Designing a nanobody against a plasmid stabilization protein

The target is a plasmid stabilization protein from Thermodesulfobacteriota, or possibly one domain of it: MVFQIIYTERAKKDLDELKADKSKKKILKAIIKSIKFLAQNPKHPSLKTHQYYSIAPVYPGQRVWEAYAQDKTPAAYRVFWCYGPKKNQITIISITPHP

The starting binder is a nanobody of 122 residues: QVQLQESGGGSVQAGGSLTLSCAASGYTGKIYTMGWFRQAPGKENEGVAAIEWESGSTTYADSVKGRFTISRDNAKDTVYLRMNSLKPEDTAIYYCASLVYDDDDGIPVVYWGQGTQVTVSS

Co-folded model of the target and the binder:
């Protein structure tokens, strides 16, 4: 199943800030790649997907998940996301270098 | 500034009717879907109804089918929820939501209204 990716207003702002910062060009490419993997397979091993409890759900009853945008670094940008609101959708909640 | 303006909430007796409206403004882009979610005290947020902007295709929660009708006015970027045969179980804060594709990069963004209270007395 291929998911439609939608963004919260917070996630859109985060993404726009990355696009505007020329020093973040490589990080932005990594984030876009991770979101493409997320759409195709949220369980893709390179995402290191796991549940994240410190961010309140956007939709009640939905768990917040964390995916890594940059391989092989503990300081990698994180993509916080949840399933929904529709069954074929994933909502990007925020995109940040650390929680 | 992106704004979803809800109206039409209030109190009504069981069996009564209300019509909610939600007008979208201040965005750049193309509305793809608008719809309604509701949250009753102590309960999870529930999708109520949605309409796809171009096709007019509608979806409804099973709990409201046959009683609620969603419609749109494309010229006003406004969605309506006509609620008939209201039950005490319909008591909730109703939130408008809109999925908008950004004109510059085509990214779909979801926006939420502030909510409007609907109270149904038995």
């Amino acid at each position: 199943m291929v998911f439609q990716i939608i963004y919260t207003e917070r996630a859109k702002k985060d993404l726009d800030e990355l696009k505007a910062d020329k020093s973040k060009k490589k990080i932005l490419k990594a984030i876009i790649k991770s979101i493409k993997f997320l759409a195709q397979n949220p369980k893709h091993p390179s995402l290191k997907t796991h549940q994240y409890y410190s961010i309140a759900p956007v939709y009640p009853g939905q768990r917040v998940w964390e995916a890594y945008a940059q391989d092989k670094t503990p300081a990698a940008y994180r993509v916080f996301w949840c399933y929904g609101p529709k069954k074929n959708q994933i909502t990007i909640i925020s995109i940040t270098p650390h929680p | 500034q992106v704004q979803l303006q809800e109206s039409g909430g209030g109190s009504v007796q069981a069996g009564g009717s209300l019509t909610l409206s939600c007008a979208a403004s201040g965005y750049t882009g193309k509305i793809y879907t608008m719809g309604w979610f509701r949250q009753a005290p102590g309960k999870e947020n529930e999708g109520v109804a949605a309409i796809e902007w171009e096709s007019g295709s509608t979806t409804y929660a099973d709990s409201v089918k046959g009683r609620f009708t969603i419609s749109r006015d494309n010229a006003k970027d406004t969605v309506y929820l006509r609620m008939n045969s209201l039950k005490p179980e319909d008591t909730a804060i109703y939130y408008c939501a809109s999925l908008v594709y950004d004109d510059d990069d085509g990214i779909p963004v979801v926006y939420w209204g502030q909510g409007t209270q609907v109270t149904v007395s038995s």

Residues are numbered sequentially along each chain, not by an antibody scheme. The site spans the target's strand from Gln4 to Tyr7, the adjoining Thr8, a helix bearing Glu9, Lys12 and Lys19, and loops around Tyr59 and Pro85. At the start, the nanobody's third binding loop, CDR3, makes most of the contacts, including backbone hydrogen bonds with target Tyr7, while its framework rests against the target's loops.

All structures and effects here come from computation, not measurement, and real binding may differ. Each step alters the current lead, meaning the best design so far, and is compared with it.

What happens on changing aspartate 105 to glutamate? In CDR3, Asp105 forms salt bridges with target Lys12 and Lys19 and lies near the like-charged Asp16.

Prediction: The substitution is expected to hurt. The variant has no reliably modelled position on the target. Since the charge is unchanged, the longer side chain may be harder to accommodate here.

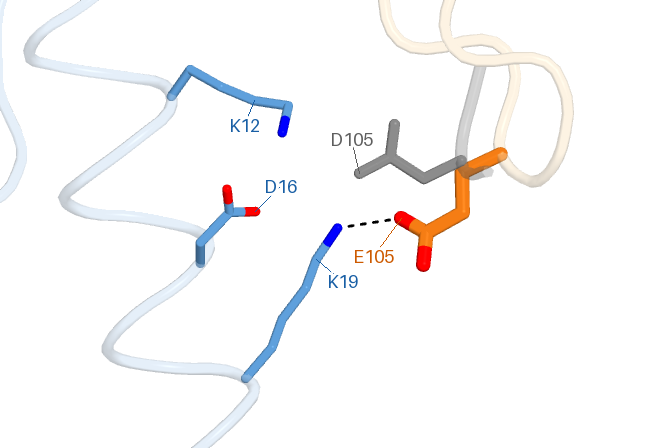
Aspartate 105 to glutamate, with the old side chain in gray, the new one in orange, and target Lys12, Asp16 and Lys19 in blue. These views use one predicted model apiece and draw its polar contacts as dashes; a bond that most other predictions lack is treated as absent in the text.

What about aspartate 105 to threonine, which puts a neutral side chain in place of the one bridging those two target lysines?

Prediction: This is predicted to weaken binding, and the starting design stays. How the variant would dock is uncertain. Threonine both removes the charge and adds a branch next to the backbone, and this step cannot separate the two effects.

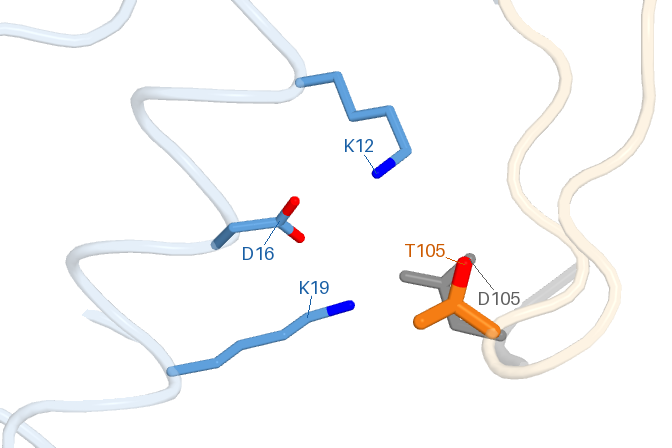
Aspartate 105 to threonine, beside target Lys12, Asp16 and Lys19.

How does CDR3 respond to isoleucine 107 to tyrosine together with valine 109 to lysine? Both original residues lie against target Tyr7 and Lys12, and Ile107 also reaches target Leu15.

Prediction: The pair is predicted to impair binding. No dependable arrangement of the complex emerges. A bulky ring might crowd the site, or the new lysine might repel target Lys12, but neither can be singled out.

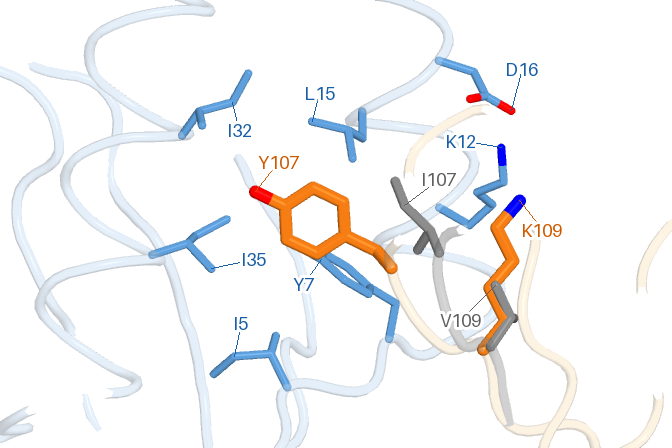
Isoleucine 107 to tyrosine and valine 109 to lysine, overlaid on the earlier design's pose, with target residues including Tyr7, Lys12 and Leu15.

What follows from aspartate 102 to phenylalanine? This CDR3 aspartate rests against target Lys12 and forms a salt bridge with it.

Prediction: Binding is predicted to weaken. The nanobody can no longer be placed with confidence, plausibly because an uncharged ring cannot replace the pairing with the lysine.

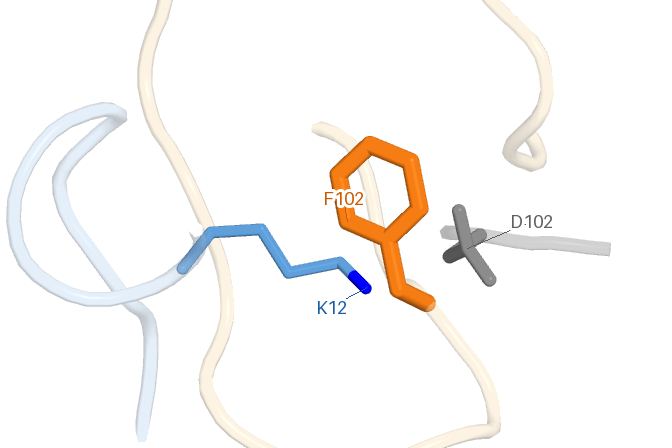
Aspartate 102 to phenylalanine, superimposed on the earlier design's pose near target Lys12.

What does isoleucine 107 to valine do, at the CDR3 position touching target Tyr7, Lys12 and Leu15?

Prediction: Little change is expected, so Ile107 stays. Valine still meets target Tyr7 and Lys12 but falls short of Leu15, which suggests that this last contact contributes little.

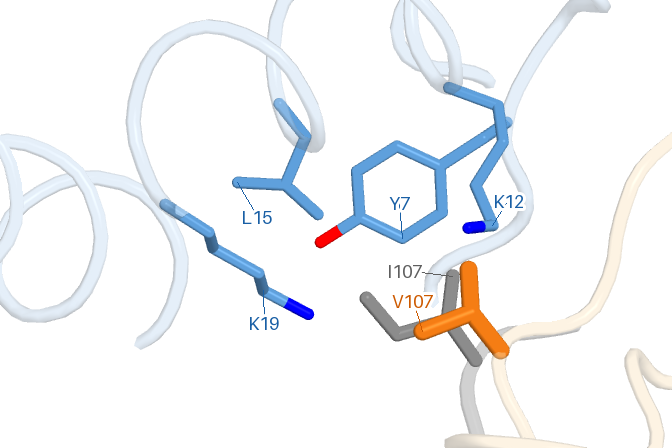
Isoleucine 107 to valine, among target Tyr7, Lys12, Leu15 and Lys19.

What is the effect of tyrosine 101 to alanine? This CDR3 tyrosine only grazes target Gln4.

Prediction: Removing the ring is expected to hurt, and it leaves the docking uncertain. So faint a contact does not explain the result, though the tyrosine may help hold the loop in shape.

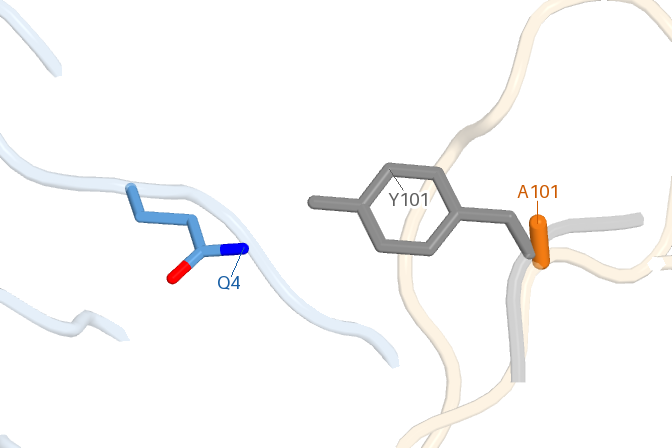
Tyrosine 101 to alanine, laid over the earlier design's pose next to target Gln4.

What if aspartate 105 to glutamate is combined with valine 110 to tyrosine? Asp105 pairs with target Lys12 and Lys19, while Val110, also in CDR3, sits against target Ile6 and shares a backbone hydrogen bond with Tyr7.

Prediction: Together they are predicted to weaken binding, with no trustworthy placement on the target. The glutamate is unfavorable even alone, so the tyrosine's part cannot be read from this step.

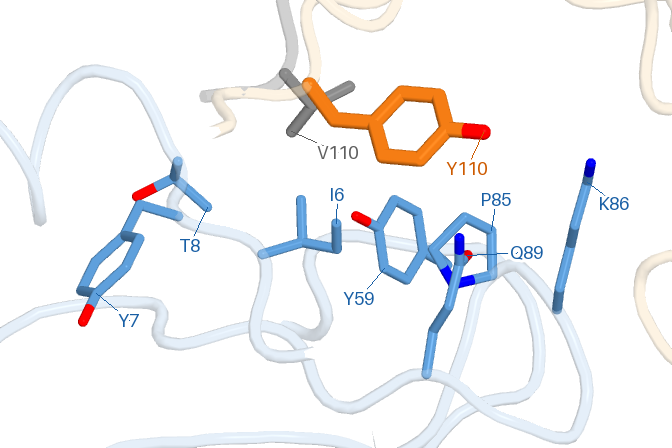
Valine 110 to tyrosine, with target residues including Ile6, Tyr7, Thr8, Tyr59 and Pro85.

How does tyrosine 111 to phenylalanine fare? At the end of CDR3, Tyr111 leans on target Glu9.

Prediction: Binding is expected to stay about the same, and the tyrosine is retained. Phenylalanine makes the same contact, so the hydroxyl group appears dispensable.

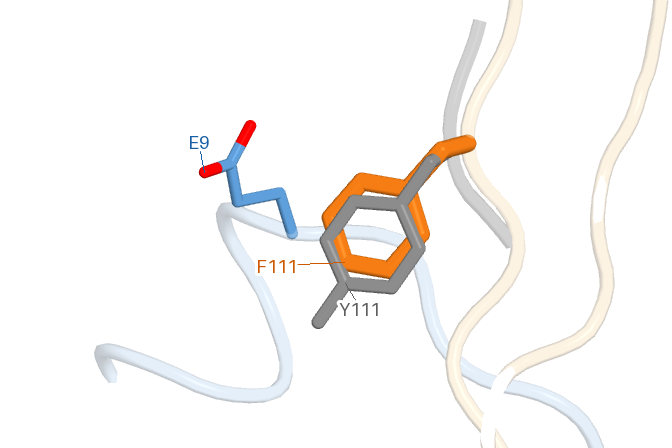
Tyrosine 111 to phenylalanine, alongside target Glu9.

And valine 109 to isoleucine, which enlarges a CDR3 side chain lying against target Tyr7 and Lys12?

Prediction: No clear difference is predicted, and the starting design remains the current lead. Ile109 touches target Lys12 but not Tyr7. Binder Ile107 loses target Leu15, while framework Gln39 gains a hydrogen bond to the backbone of target Pro60, so small shifts may cancel out.

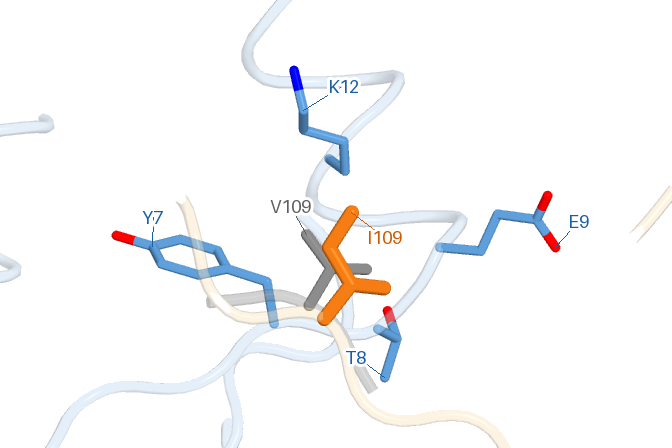
Valine 109 to isoleucine, near target Tyr7, Thr8, Glu9 and Lys12.

What comes of proline 108 to arginine? This CDR3 proline contacts target Ile6, and its backbone forms a hydrogen bond with that of target Tyr7.

Prediction: The substitution is predicted to strengthen binding greatly, and the variant becomes the current lead. Arg108 keeps both interactions and also reaches target Gln4, while Glu52 in CDR2 gains a salt bridge with target Lys86. Packing is lost between binder Phe37, Asp102 and Ile107 and target Pro85, Lys12 and Leu15, respectively. The long side chain probably covers more of the target strand, and a backbone freed from proline's ring may suit strand pairing better.

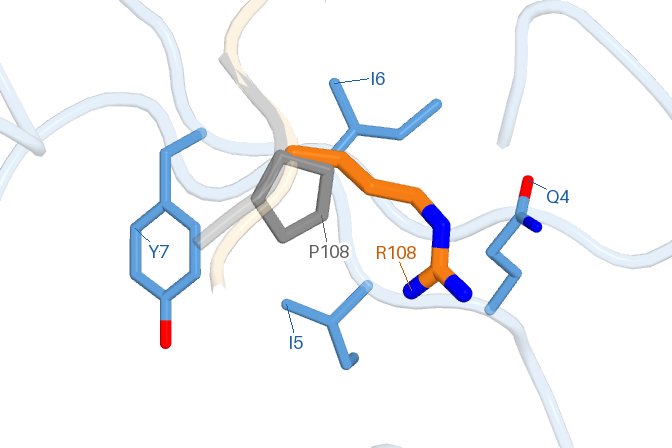
Proline 108 to arginine, along target Gln4, Ile5, Ile6 and Tyr7.

With Arg108 in place, what do aspartate 102 to glutamate and valine 110 to phenylalanine do? Asp102 has its salt bridge to target Lys12, and Val110 now touches target Ile6 and Thr8.

Prediction: The combination is expected to hurt and is dropped. Glu102 touches target Lys12 without a salt bridge, and Phe110 keeps the backbone bond to target Tyr7 but leaves Ile6 and Thr8. Either loss could be responsible.

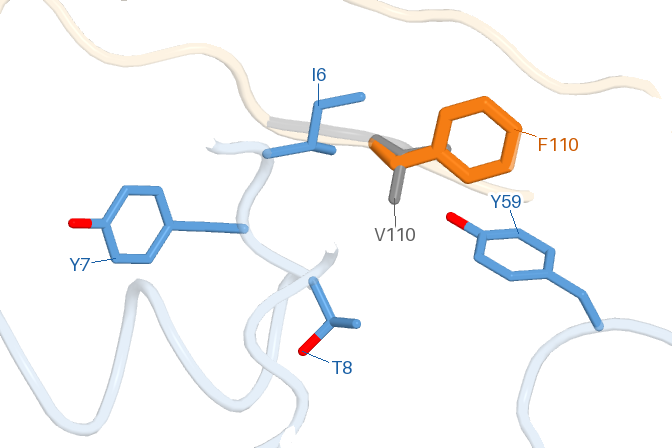
Valine 110 to phenylalanine, with target Ile6, Tyr7, Thr8 and Tyr59.

What about aspartate 105 to serine? In the current lead, Asp105 still bridges target Lys12 and Lys19, close to target Asp16.

Prediction: Serine is predicted to improve binding and is carried forward. It only brushes the lysines, while binder Ile107 gains contact with target Lys12 and binder Val109 loses target Tyr7. The salt bridges thus seem unnecessary here. A small, unbranched, neutral residue may ease repulsion from target Asp16 without crowding, although the comparison with threonine is imperfect because that variant lacks Arg108.

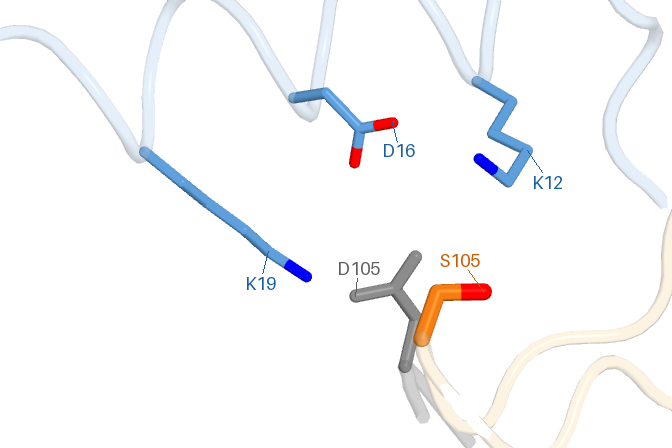
Aspartate 105 to serine, near target Lys12, Asp16 and Lys19.

How does isoleucine 107 to leucine affect the design, given that Ile107 now rests on target Tyr7 and Lys12?

Prediction: The expected effect is negligible, and isoleucine stays. Leucine keeps only the contact with target Tyr7. Taken with the valine result, this suggests that the exact aliphatic shape matters little.

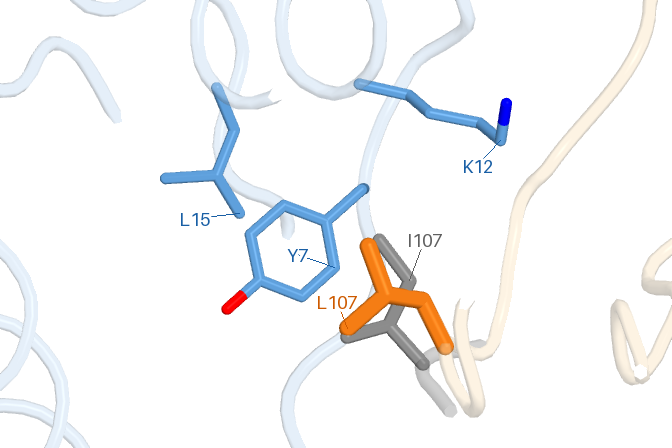
Isoleucine 107 to leucine, beside target Tyr7, Lys12 and Leu15.

What does valine 110 to tyrosine do by itself? The valine lies against target Ile6 and Thr8, with its backbone bonded to Tyr7.

Prediction: It is predicted to impair binding. Tyr110 preserves the backbone bond and the contact with target Ile6 but trades Thr8 for Pro85, and binder Val109 picks up target Glu9. A compact side chain probably fits along this strand better than an aromatic ring.

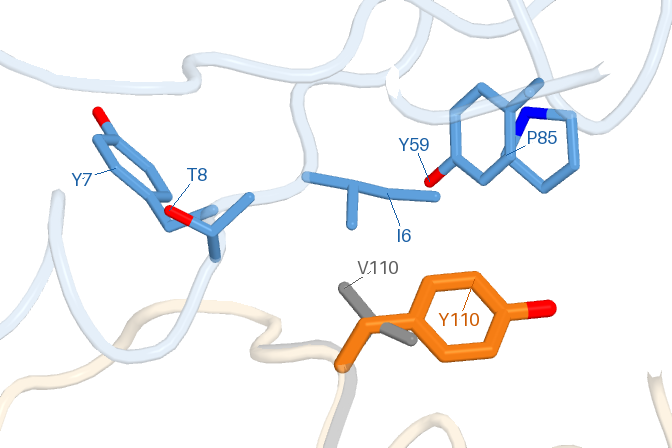
Valine 110 to tyrosine, among target Ile6, Tyr7, Thr8, Tyr59 and Pro85.

What results from tyrosine 111 to glutamate, where the binder's ring lies against target Glu9?

Prediction: This is expected to hurt severely. Glu111 still contacts target Glu9, as do binder Gln1, Val2 and Val109 now, and Val109 leaves target Lys12. The likely cost is exchanging a neutral ring for a negative charge beside another, which the added contacts apparently cannot offset.

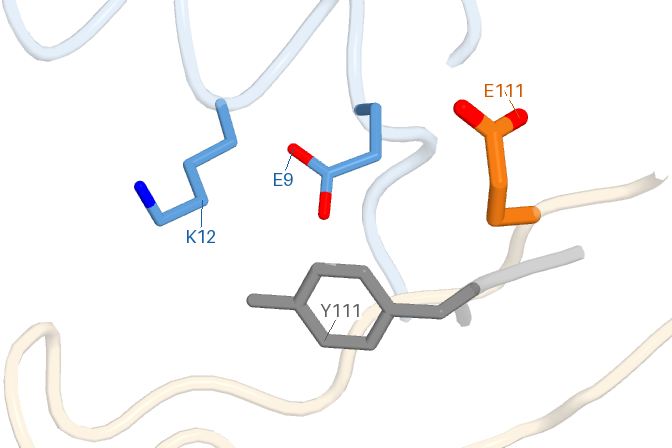
Tyrosine 111 to glutamate, with target Glu9 and Lys12.

What happens with isoleucine 107 to tyrosine as a single substitution, at the position touching target Tyr7 and Lys12?

Prediction: Weaker binding is predicted, so the current lead stands. Tyr107 contacts target Tyr7 and Leu15 and forms a hydrogen bond with Lys19, but loses Lys12. Framework Trp112 also gains contact with target Tyr59. Despite these additions, the ring may be too bulky for a spot that accepts smaller aliphatic residues.

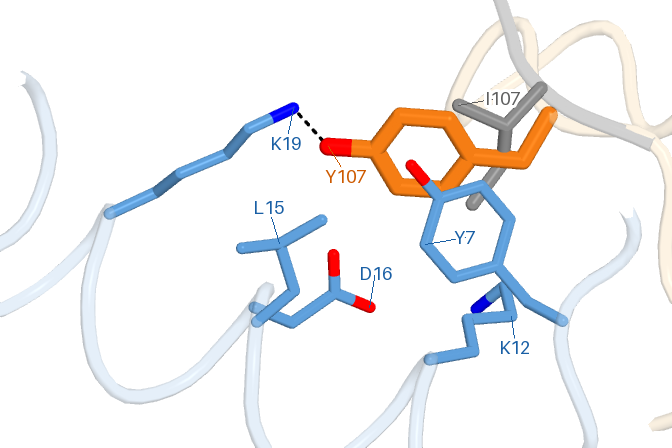
Isoleucine 107 to tyrosine, near target Tyr7, Lys12, Leu15, Asp16 and Lys19.

How do leucine 99 to isoleucine and valine 100 to isoleucine fare together? Early in CDR3, Leu99 touches target Ile6, while Val100 has no lasting contact with the target.

Prediction: The pair is expected to help, and both join the current lead. Ile99 reaches target Pro85 as well as Ile6, Ile100 still makes no consistent contact, and binder Val109 gains target Glu9. Fuller hydrophobic packing at 99 is a plausible reason, but position 100 could contribute by shaping the loop.

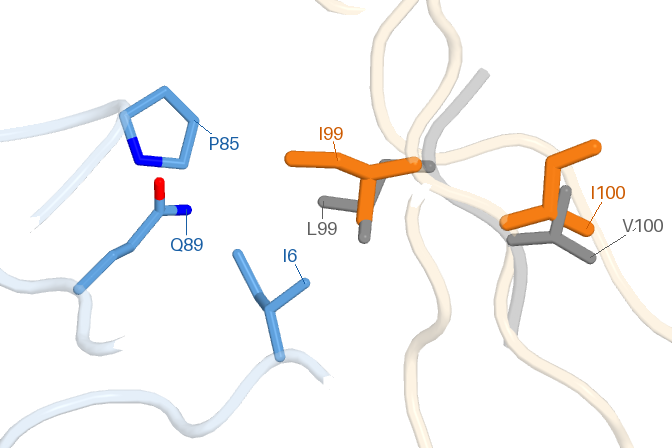
Leucine 99 to isoleucine and valine 100 to isoleucine, with target Ile6, Pro85 and Gln89.

What about lysine 30 to arginine with valine 110 to leucine? Lys30, in CDR1, has no stable contact with the target, while Val110 meets target Ile6 and Thr8.

Prediction: Binding is expected to be essentially unchanged, and neither is kept. Arg30 likewise finds no steady partner. Leu110 holds the backbone bond to target Tyr7 and exchanges Ile6 and Thr8 for Tyr59, perhaps an even trade.

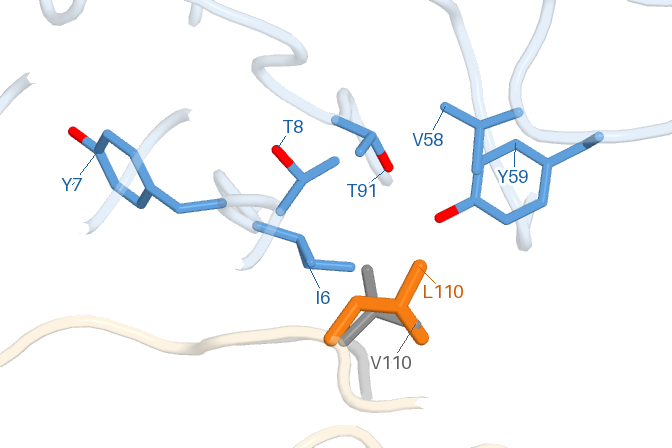
Valine 110 to leucine, with target residues including Ile6, Tyr7, Thr8 and Tyr59.

The best design overall carries Ile99, Ile100, Ser105 and Arg108. Its interface is modelled with confidence, and it is predicted to bind far better than the starting nanobody.

Its sequence is: QVQLQESGGGSVQAGGSLTLSCAASGYTGKIYTMGWFRQAPGKENEGVAAIEWESGSTTYADSVKGRFTISRDNAKDTVYLRMNSLKPEDTAIYYCASIIYDDDSGIRVVYWGQGTQVTVSS

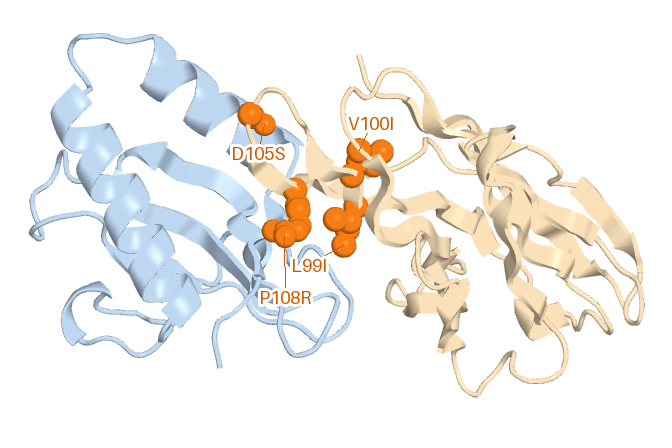
The whole final complex, with the target in pale blue, the binder in pale orange and the side chains that differ from the start as orange spheres.

What, then, does this target want from a binder? The predictions favor a CDR3 that runs along the target strand, with binder positions 108 and 110 bonded backbone to backbone with target Tyr7. Arginine in place of proline at 108, covering target Gln4 and Ile6, brings the largest predicted gain. Around it, they favor aliphatic side chains of modest size at 107, 109 and 110, isoleucines at 99 and 100 as a pair, a neutral aromatic ring at 111 against target Glu9, and aspartate at 102 opposite target Lys12. With Arg108 present, serine is preferred to aspartate at 105. Outside CDR3, binder Tyr32 forms a hydrogen bond with target Gln4, binder Phe37 lies against target Tyr59 and Pro60, and binder Glu52 pairs with target Lys86.

The predictions disfavor a negative charge at 111 most clearly, along with aromatic rings at 102, 107 or 110, glutamate or threonine at 105, and alanine in place of Tyr101. At this site they appear to reward a side chain's fit to its surroundings more than extra contacts or salt bridges as such.